The target is a DNA-binding transcriptional regulator of the FrmR family.

Target sequence: MGDLMMLNEESCCDTQEKNGNYSGELQDKLIKRMNRIEGQVKGIKNMIIKKAYCDDILHQISASQAALDSVSRVLLESHINTCVIDRLKQDDTEIVKEFLTTISKITK

Starting minibinder sequence: SEEEEAEAELKKAFTTHIENFLLVRAKDDPSEEEAEELAKLHVELERKAKKLPHNRMYQVLVDLYKDMMEEKPKLKEALKRAQ

This is the structural model for those sequences.
Amino acid sequence: MGDLMMLNEESCCDTQEKNGNYSGELQDKLIKRMNRIEGQVKGIKNMIIKKAYCDDILHQISASQAALDSVSRVLLESHINTCVIDRLKQDDTEIVKEFLTTISKITK
Amino acid sequence: SEEEEAEAELKKAFTTHIENFLLVRAKDDPSEEEAEELAKLHVELERKAKKLPHNRMYQVLVDLYKDMMEEKPKLKEALKRAQ
Repeated sequence: MGDLMMLNEESCCDTQEKNGNYSGELQDKLIKRMNRIEGQVKGIKNMIIKKAYCDDILHQISASQAALDSVSRVLLESHINTCVIDRLKQDDTEIVKEFLTTISKITK
Repeated sequence: SEEEEAEAELKKAFTTHIENFLLVRAKDDPSEEEAEELAKLHVELERKAKKLPHNRMYQVLVDLYKDMMEEKPKLKEALKRAQ
């Protein structure tokens, strides 16, 4: 139903979707990194299927976690440099509360 | 417990550091006092984060903030002095 998205059209803050403001170049780089991670996860699944040595599986899990951390860093850097700083320069300090909320969620 | 207290202290330090970092980083020419205060907060944040090494996102954030501070010469020099 489209009605839920249109329930409060005058209140943009409650129903608006936010899109990322990053370049196509960065998007391509992120997609390539995610494709590699997808392959790493598929590899881990195949190792489990073949009953590979648990230590080897754990090492591959650790590598995948590090790869995801690298993606997170790139996204955070882009968000700070494009959205957060630009809104601060326009005196929109509400972005600080938004960013702090995000940090609180991802550091749990 | 000691771990719960360390995590609460780290979260508070991150909140304070993030607010100061964003405000100072948004400025074209922060003062020497602002740069020095931010550098001290960052060094303290690094120290606290080492007490909770299993929280990988805190380490990502610490490293990112340091690298972004080092992009500005005044902040980079303040970091060197604080270390």

All structures and outcomes here are computed predictions rather than measurements, and real binding may differ.

The first trial makes M57A in the starting design, which serves as the parent, and the substitution is predicted to be damaging. Met57, in the binder's third helix, lies against the target's Ser72, Ile106 and Thr107. With alanine there, the binder can no longer be placed on the target with confidence. A lone methyl group is probably too short to reach the surface that methionine covers.

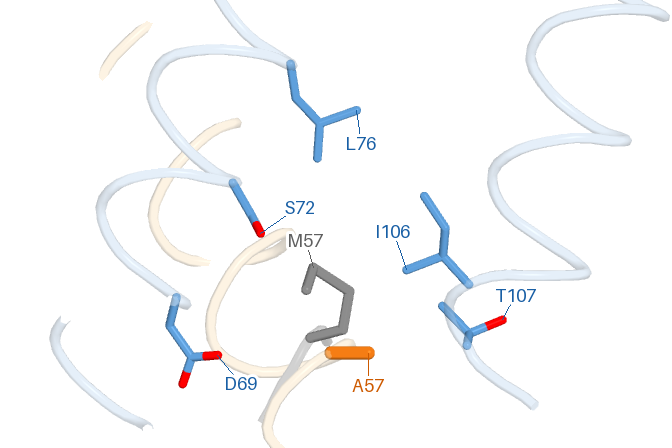
M57A beside target Ser72, Ile106 and Thr107, with the old side chain in gray, the new one in orange and target residues in blue. Throughout, dashed lines are the polar contacts of just the one model drawn; the discussion ignores those that don't recur across predictions.

V60I is predicted to be tolerated, with no clear gain. Val60, one turn further along the binder's third helix, rests on target Asp69 and Arg73, and isoleucine meets the same pair. Its extra carbon finds no new partner, although some contacts of the binder's first helix shift. The parent keeps valine.

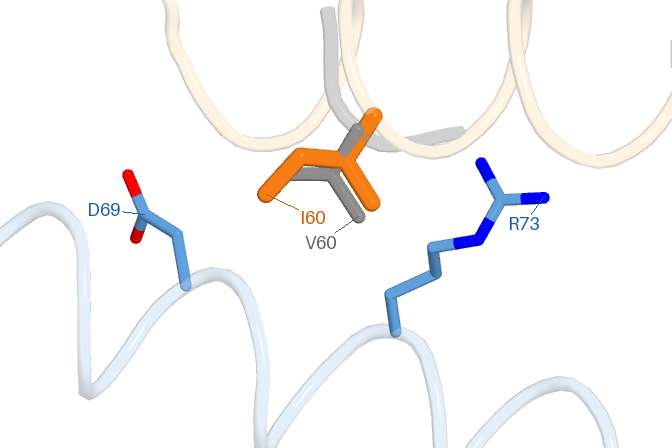
V60I next to target Asp69 and Arg73.

The prediction for D67N is that it is damaging. Asp67, also in the binder's third helix, forms a salt bridge with target Arg73, whereas the asparagine variant yields no reliable complex. Asparagine is nearly the same size but neutral, which suggests that the negative charge is what counts here.

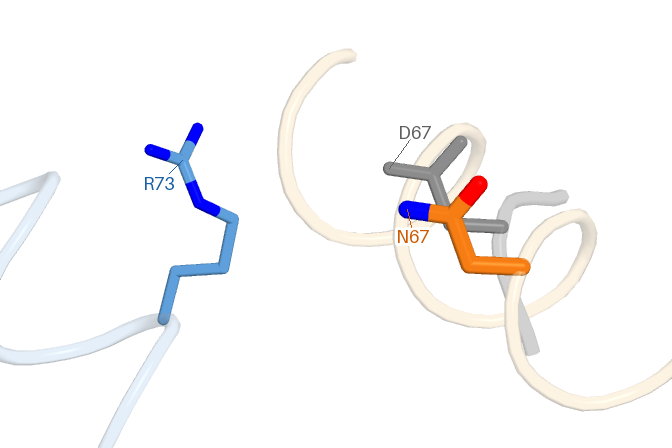
D67N and the target's Arg73.

Combining R56L, L64S and D67Y is predicted to be severely damaging. In the parent's third helix, Arg56 contacts target Gln65 and pairs with the charge of target Asp69, Leu64 nestles among target Arg73, Leu76 and Glu77, and Asp67 pairs with target Arg73. The variant gives up both salt bridges and a hydrophobic contact, and its placement becomes uncertain. This trial cannot separate the three losses.

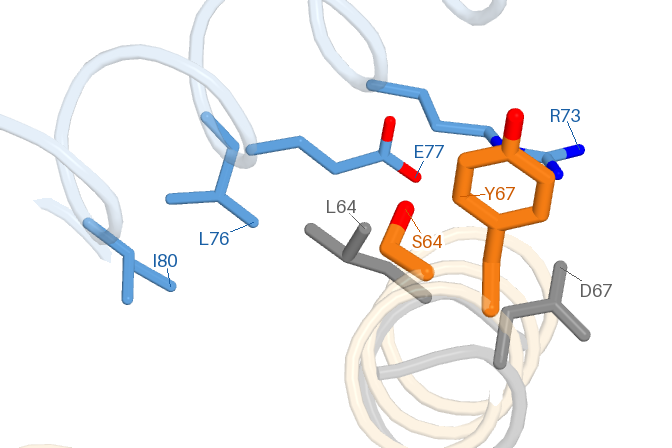
L64S and D67Y with target Arg73, Leu76, Glu77 and Ile80.

L64Q alone is predicted to be strongly damaging as well. Binder Leu64 offers a nonpolar surface to target Leu76 and, plausibly, to the carbon stems of target Arg73 and Glu77. Glutamine has enough reach, but its amide needs water or hydrogen-bond partners. The cost of burying it may explain why no dependable arrangement of the two chains emerges.

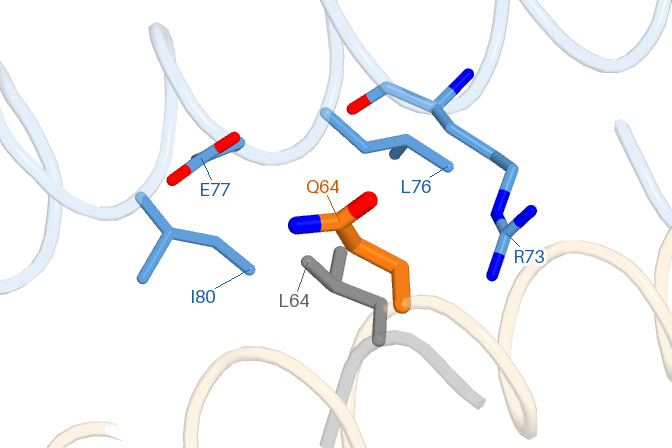
L64Q among target Arg73, Leu76, Glu77 and Ile80.

I18T is predicted to be highly advantageous. In the binder's first helix, Ile18 touches target Phe99, Leu100 and Ile103, and threonine keeps only Phe99 and Leu100. Elsewhere, binder Ala26 gains target Ile85, while binder Glu19 loses target Leu100. These contacts do not readily explain so large a gain, though a smaller branched side chain may let the helix settle more comfortably. The I18T variant becomes the parent.

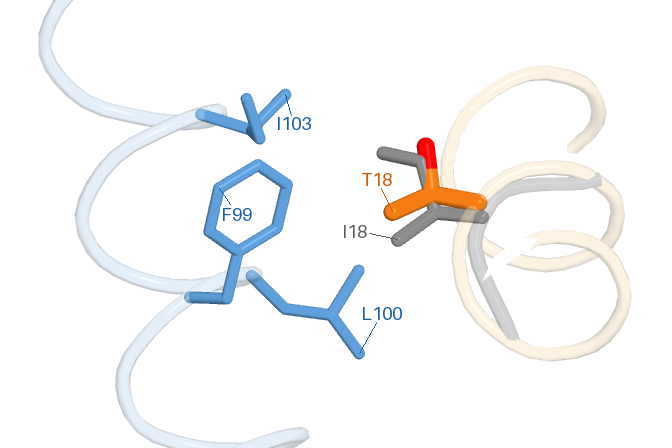
I18T facing target Phe99, Leu100 and Ile103.

Together, M57L, D63Q and L64E are predicted to be very damaging. All lie in the binder's third helix, where Met57 meets target Ser72, Ile106 and Thr107, Asp63 only grazes target Arg73, and Leu64 sits by target Leu76 and Glu77. The variant's structure is too uncertain to read contacts from. L64E is a reasonable suspect, since it puts a negative charge near target Glu77 at a position that already fares poorly with glutamine, but no single substitution can be blamed here.

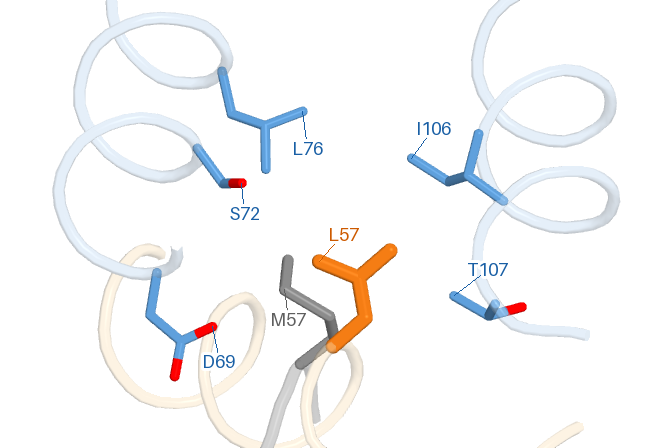
M57L near target Ser72, Ile106 and Thr107.

The next trial, M57W, is predicted to be damaging. Tryptophan retains methionine's contacts with target Ser72, Ile106 and Thr107, adds Leu76, and forms a hydrogen bond to the backbone of Ile106. The contacts therefore do not account for the result. Perhaps the rigid ring fits less easily than a flexible chain; with alanine also unfavorable, the site seems to prefer methionine's size and shape.

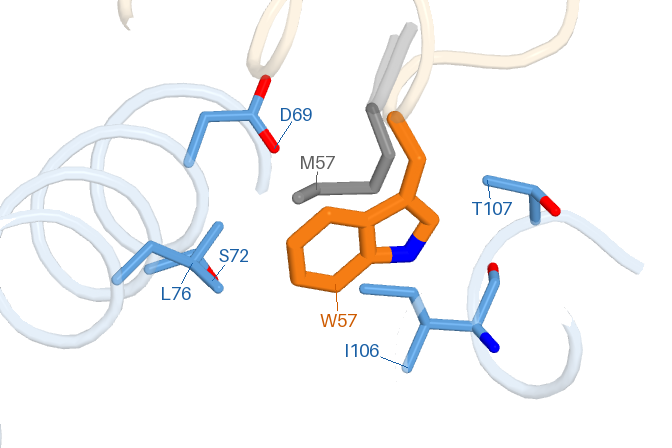
M57W with target Ser72, Leu76, Ile106 and Thr107.

E46K, V60I and M68I are predicted to be tolerated as a group, leaving the design about level with the parent. Position 46, in the binder's second helix, has no lasting contact with the target in either form. In the third helix, Ile60 keeps valine's partners, target Asp69 and Arg73, and Ile68 keeps methionine's, target Ile80. With no net benefit, none of the substitutions is carried forward.

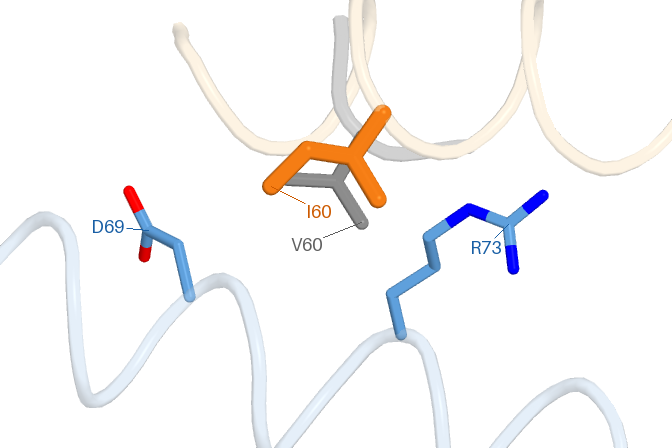
V60I against target Asp69 and Arg73.

Making T18I, N55L and Y58H at once is predicted to be damaging. Binder Ile18 regains target Ile103, and His58, in the binder's third helix, touches target Thr107 as tyrosine does. In the preceding loop, leucine forfeits the hydrogen bond from binder Asn55 to the backbone of target Thr107. Undoing I18T probably contributes, and the lost bond may too.

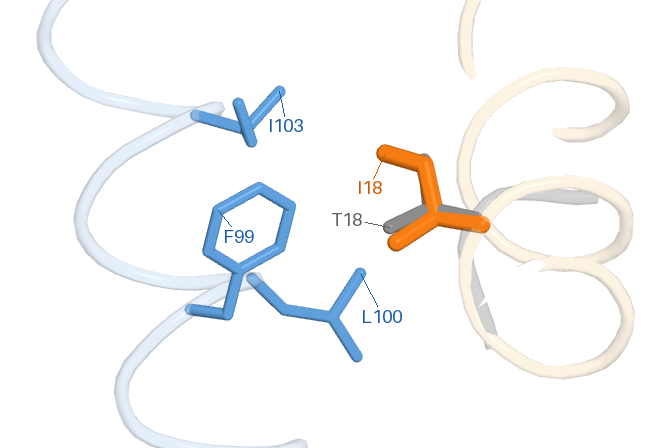
T18I beside target Phe99, Leu100 and Ile103.

D28F is predicted to be a damaging substitution. Asp28, in the loop after the binder's first helix, forms a salt bridge with target Lys89 in this parent, while phenylalanine finds no stable partner. The cost may come from the lost charge pair, or from leaving a large hydrophobic ring with no target surface to cover.

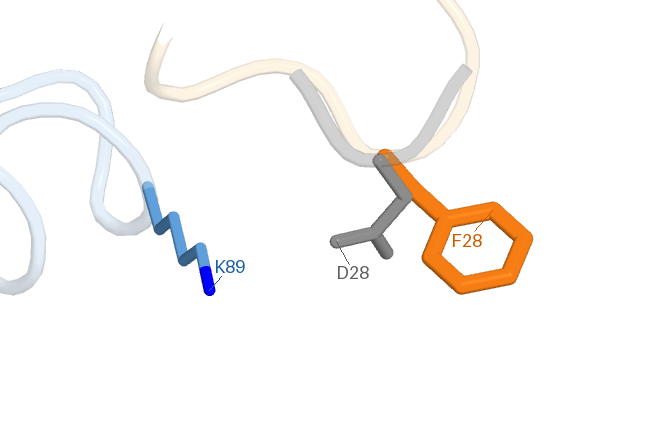
D28F and the target's Lys89.

R25M, Y58A and L61F are jointly predicted to be advantageous. In the binder's third helix, Leu61 reaches only target Ile103, whereas phenylalanine spreads across target Leu76, Phe99, Ile103, Ile106 and Thr107. Binder Ala58 gives up most of tyrosine's contact with target Thr107. In the binder's first helix, Arg25 skims target Asn81 and Ile85, and methionine only the latter. The new ring may fill a hydrophobic hollow, with alanine making room, but the trial does not isolate any one substitution. All three pass into the new parent.

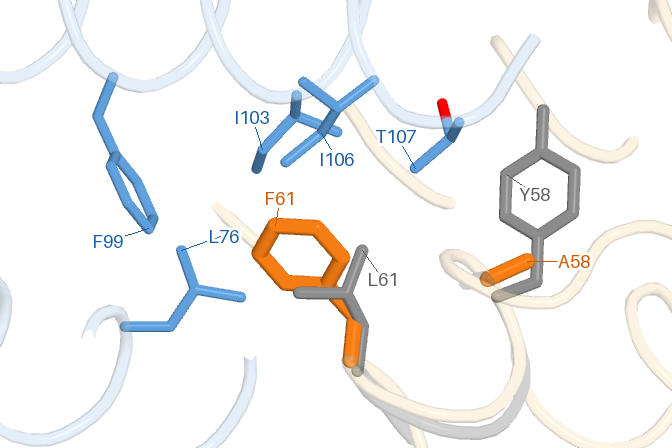
L61F and Y58A with target Leu76, Phe99, Ile103, Ile106 and Thr107.

The combination of A58Y, Y65F and M68I, all in the binder's third helix, is predicted to be severely damaging. Tyr58 again leans on target Thr107, and Ile68 keeps target Ile80. Binder Tyr65 brushes target Ile80, Phe99 and Ile103, but phenylalanine brushes only Ile80. Binder Arg56 and Asp67 also lose close packing with target Asp69 and Arg73, respectively. Restored bulk at position 58 might crowd binder Phe61, though the other substitutions could matter as much.

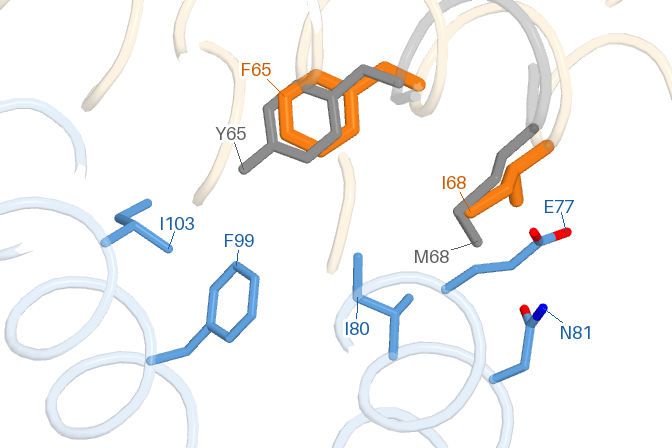
M68I and Y65F near target Ile80, Phe99 and Ile103.

F14M, in the binder's first helix, is predicted to be advantageous. Phe14 meets target Ile103 and Thr107, while methionine meets only Ile103; further along, binder Ala26 gains target Leu88. The contacts give no clear reason, but a slimmer, flexible side chain may fit better on a patch shared with binder Phe61. This variant becomes the parent.

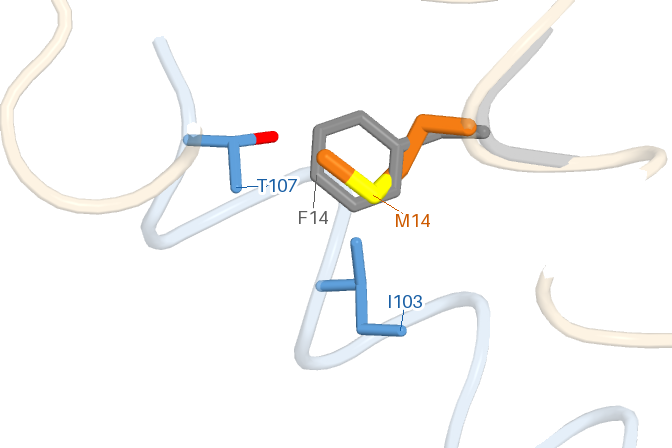
F14M next to target Ile103 and Thr107.

On its own, N55L is predicted to be damaging. The binder's loop trades its hydrogen bond to the backbone of target Thr107 for a contact with target Lys108. Binder Arg56 and Met57 gain backbone hydrogen bonds to that lysine, but binder Met14 and Thr18 lose target Ile103. Asparagine's amide may hold the target's tail in a position that suits the rest of the interface.

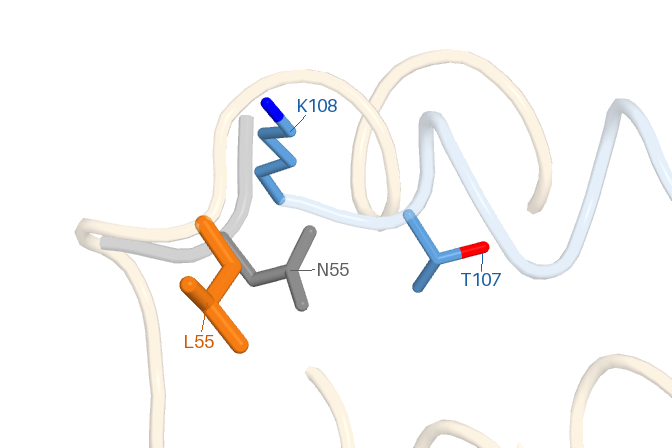
N55L with target Thr107 and Lys108.

D28A is predicted to be tolerated, with little change either way. In this parent, the loop residue Asp28 only grazes target Lys89, so alanine, which has no consistent target partner, probably has little to lose. Unlike phenylalanine, it also adds no large greasy surface. The parent keeps aspartate.

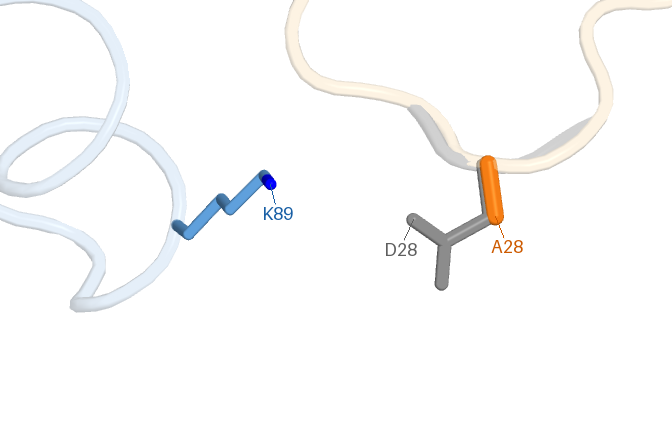
D28A near target Lys89.

Back in the binder's first helix, L22N is predicted to be damaging. Leu22 covers target Val84, Val96 and Phe99, while asparagine keeps only Val84, and binder Ala26 loses target Leu88. A polar amide is likely a poor match for this hydrophobic patch.

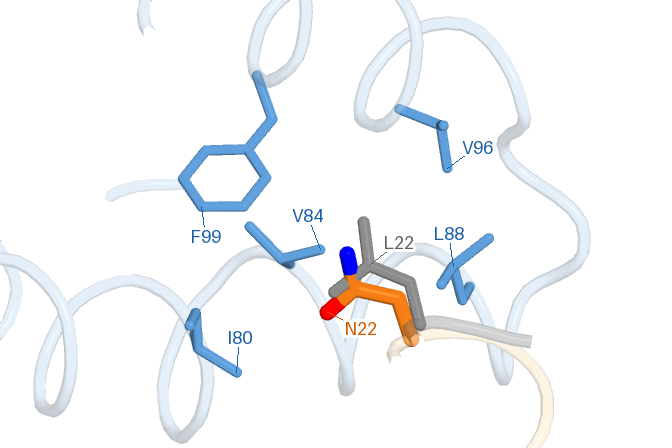
L22N among target Val84, Leu88, Val96 and Phe99.

L22M is also predicted to be damaging. Methionine retains target Val84 and Phe99 but exchanges Val96 for Ile80, and binder Ala26 again loses target Leu88. Both replacements give up Val96, which suggests that leucine's branched shape matters along with its hydrophobicity.

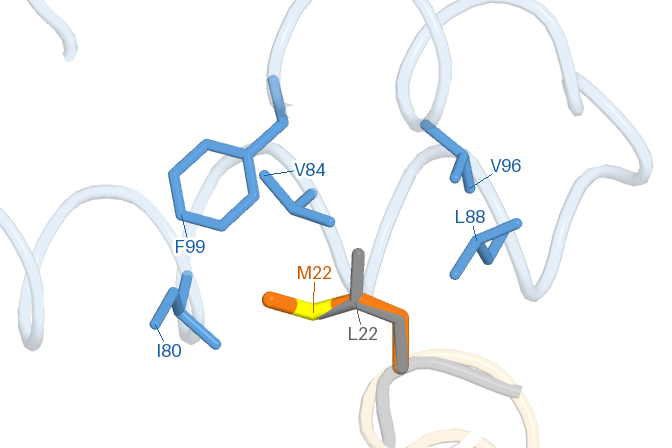
L22M among target Ile80, Val84, Val96 and Phe99.

A trial joining N55L, V60I and Y65F is predicted to be damaging. Binder Leu55 again swaps the hydrogen bond to target Thr107 for contact with target Lys108, binder Ile60 keeps target Asp69 and Arg73, and binder Phe65 lacks tyrosine's light contacts with target Phe99 and Ile103. Since N55L is unfavorable alone in this parent, it may be enough to explain the result.

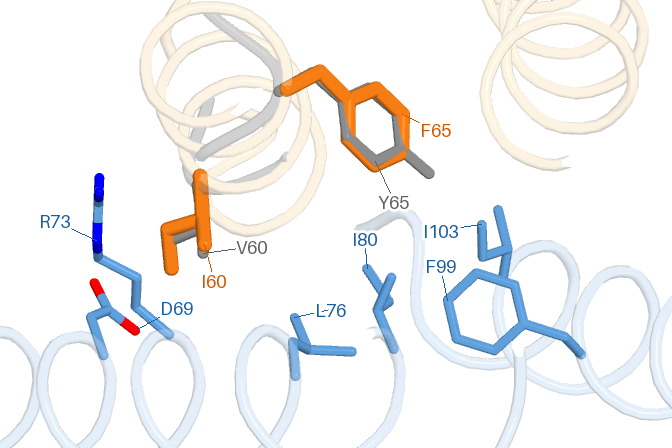
V60I and Y65F with target Asp69, Arg73, Ile80, Phe99 and Ile103.

The best design overall carries F14M, I18T, R25M, Y58A and L61F, and is predicted to be far better than the start.

Final minibinder sequence: SEEEEAEAELKKAMTTHTENFLLVMAKDDPSEEEAEELAKLHVELERKAKKLPHNRMAQVFVDLYKDMMEEKPKLKEALKRAQ

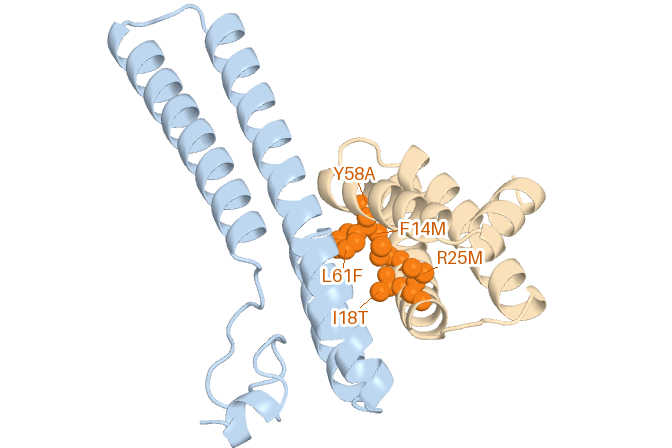
The whole final complex, with the target in pale blue, the binder in pale orange and the side chains that differ from the start as orange spheres.

The predictions favor a binder that covers this target's hydrophobic surface with two helices. On the binder's third helix, they favor flexible Met57 against target Ile106 and Thr107, nonpolar Leu64 against target Leu76, and aromatic Phe61 between those patches, the last tested only together with Ala58 and Met25. On its first helix, they favor Met14 and compact Thr18 by target Ile103, and branched Leu22 against target Val84, Val96 and Phe99.

Around this core, the favored designs keep binder Asp67 paired with target Arg73, binder Asn55 bonded to the backbone of target Thr107, and binder Arg56, never varied alone, paired with target Asp69. Binder position 60 accepts valine or isoleucine, and position 28 accepts alanine. The predictions argue against polar residues at binder positions 22 and 64, losing the charge at 67, leucine at 55, and large rings at 14, 28 or 57. Fit appears to matter more than simply touching more of the target.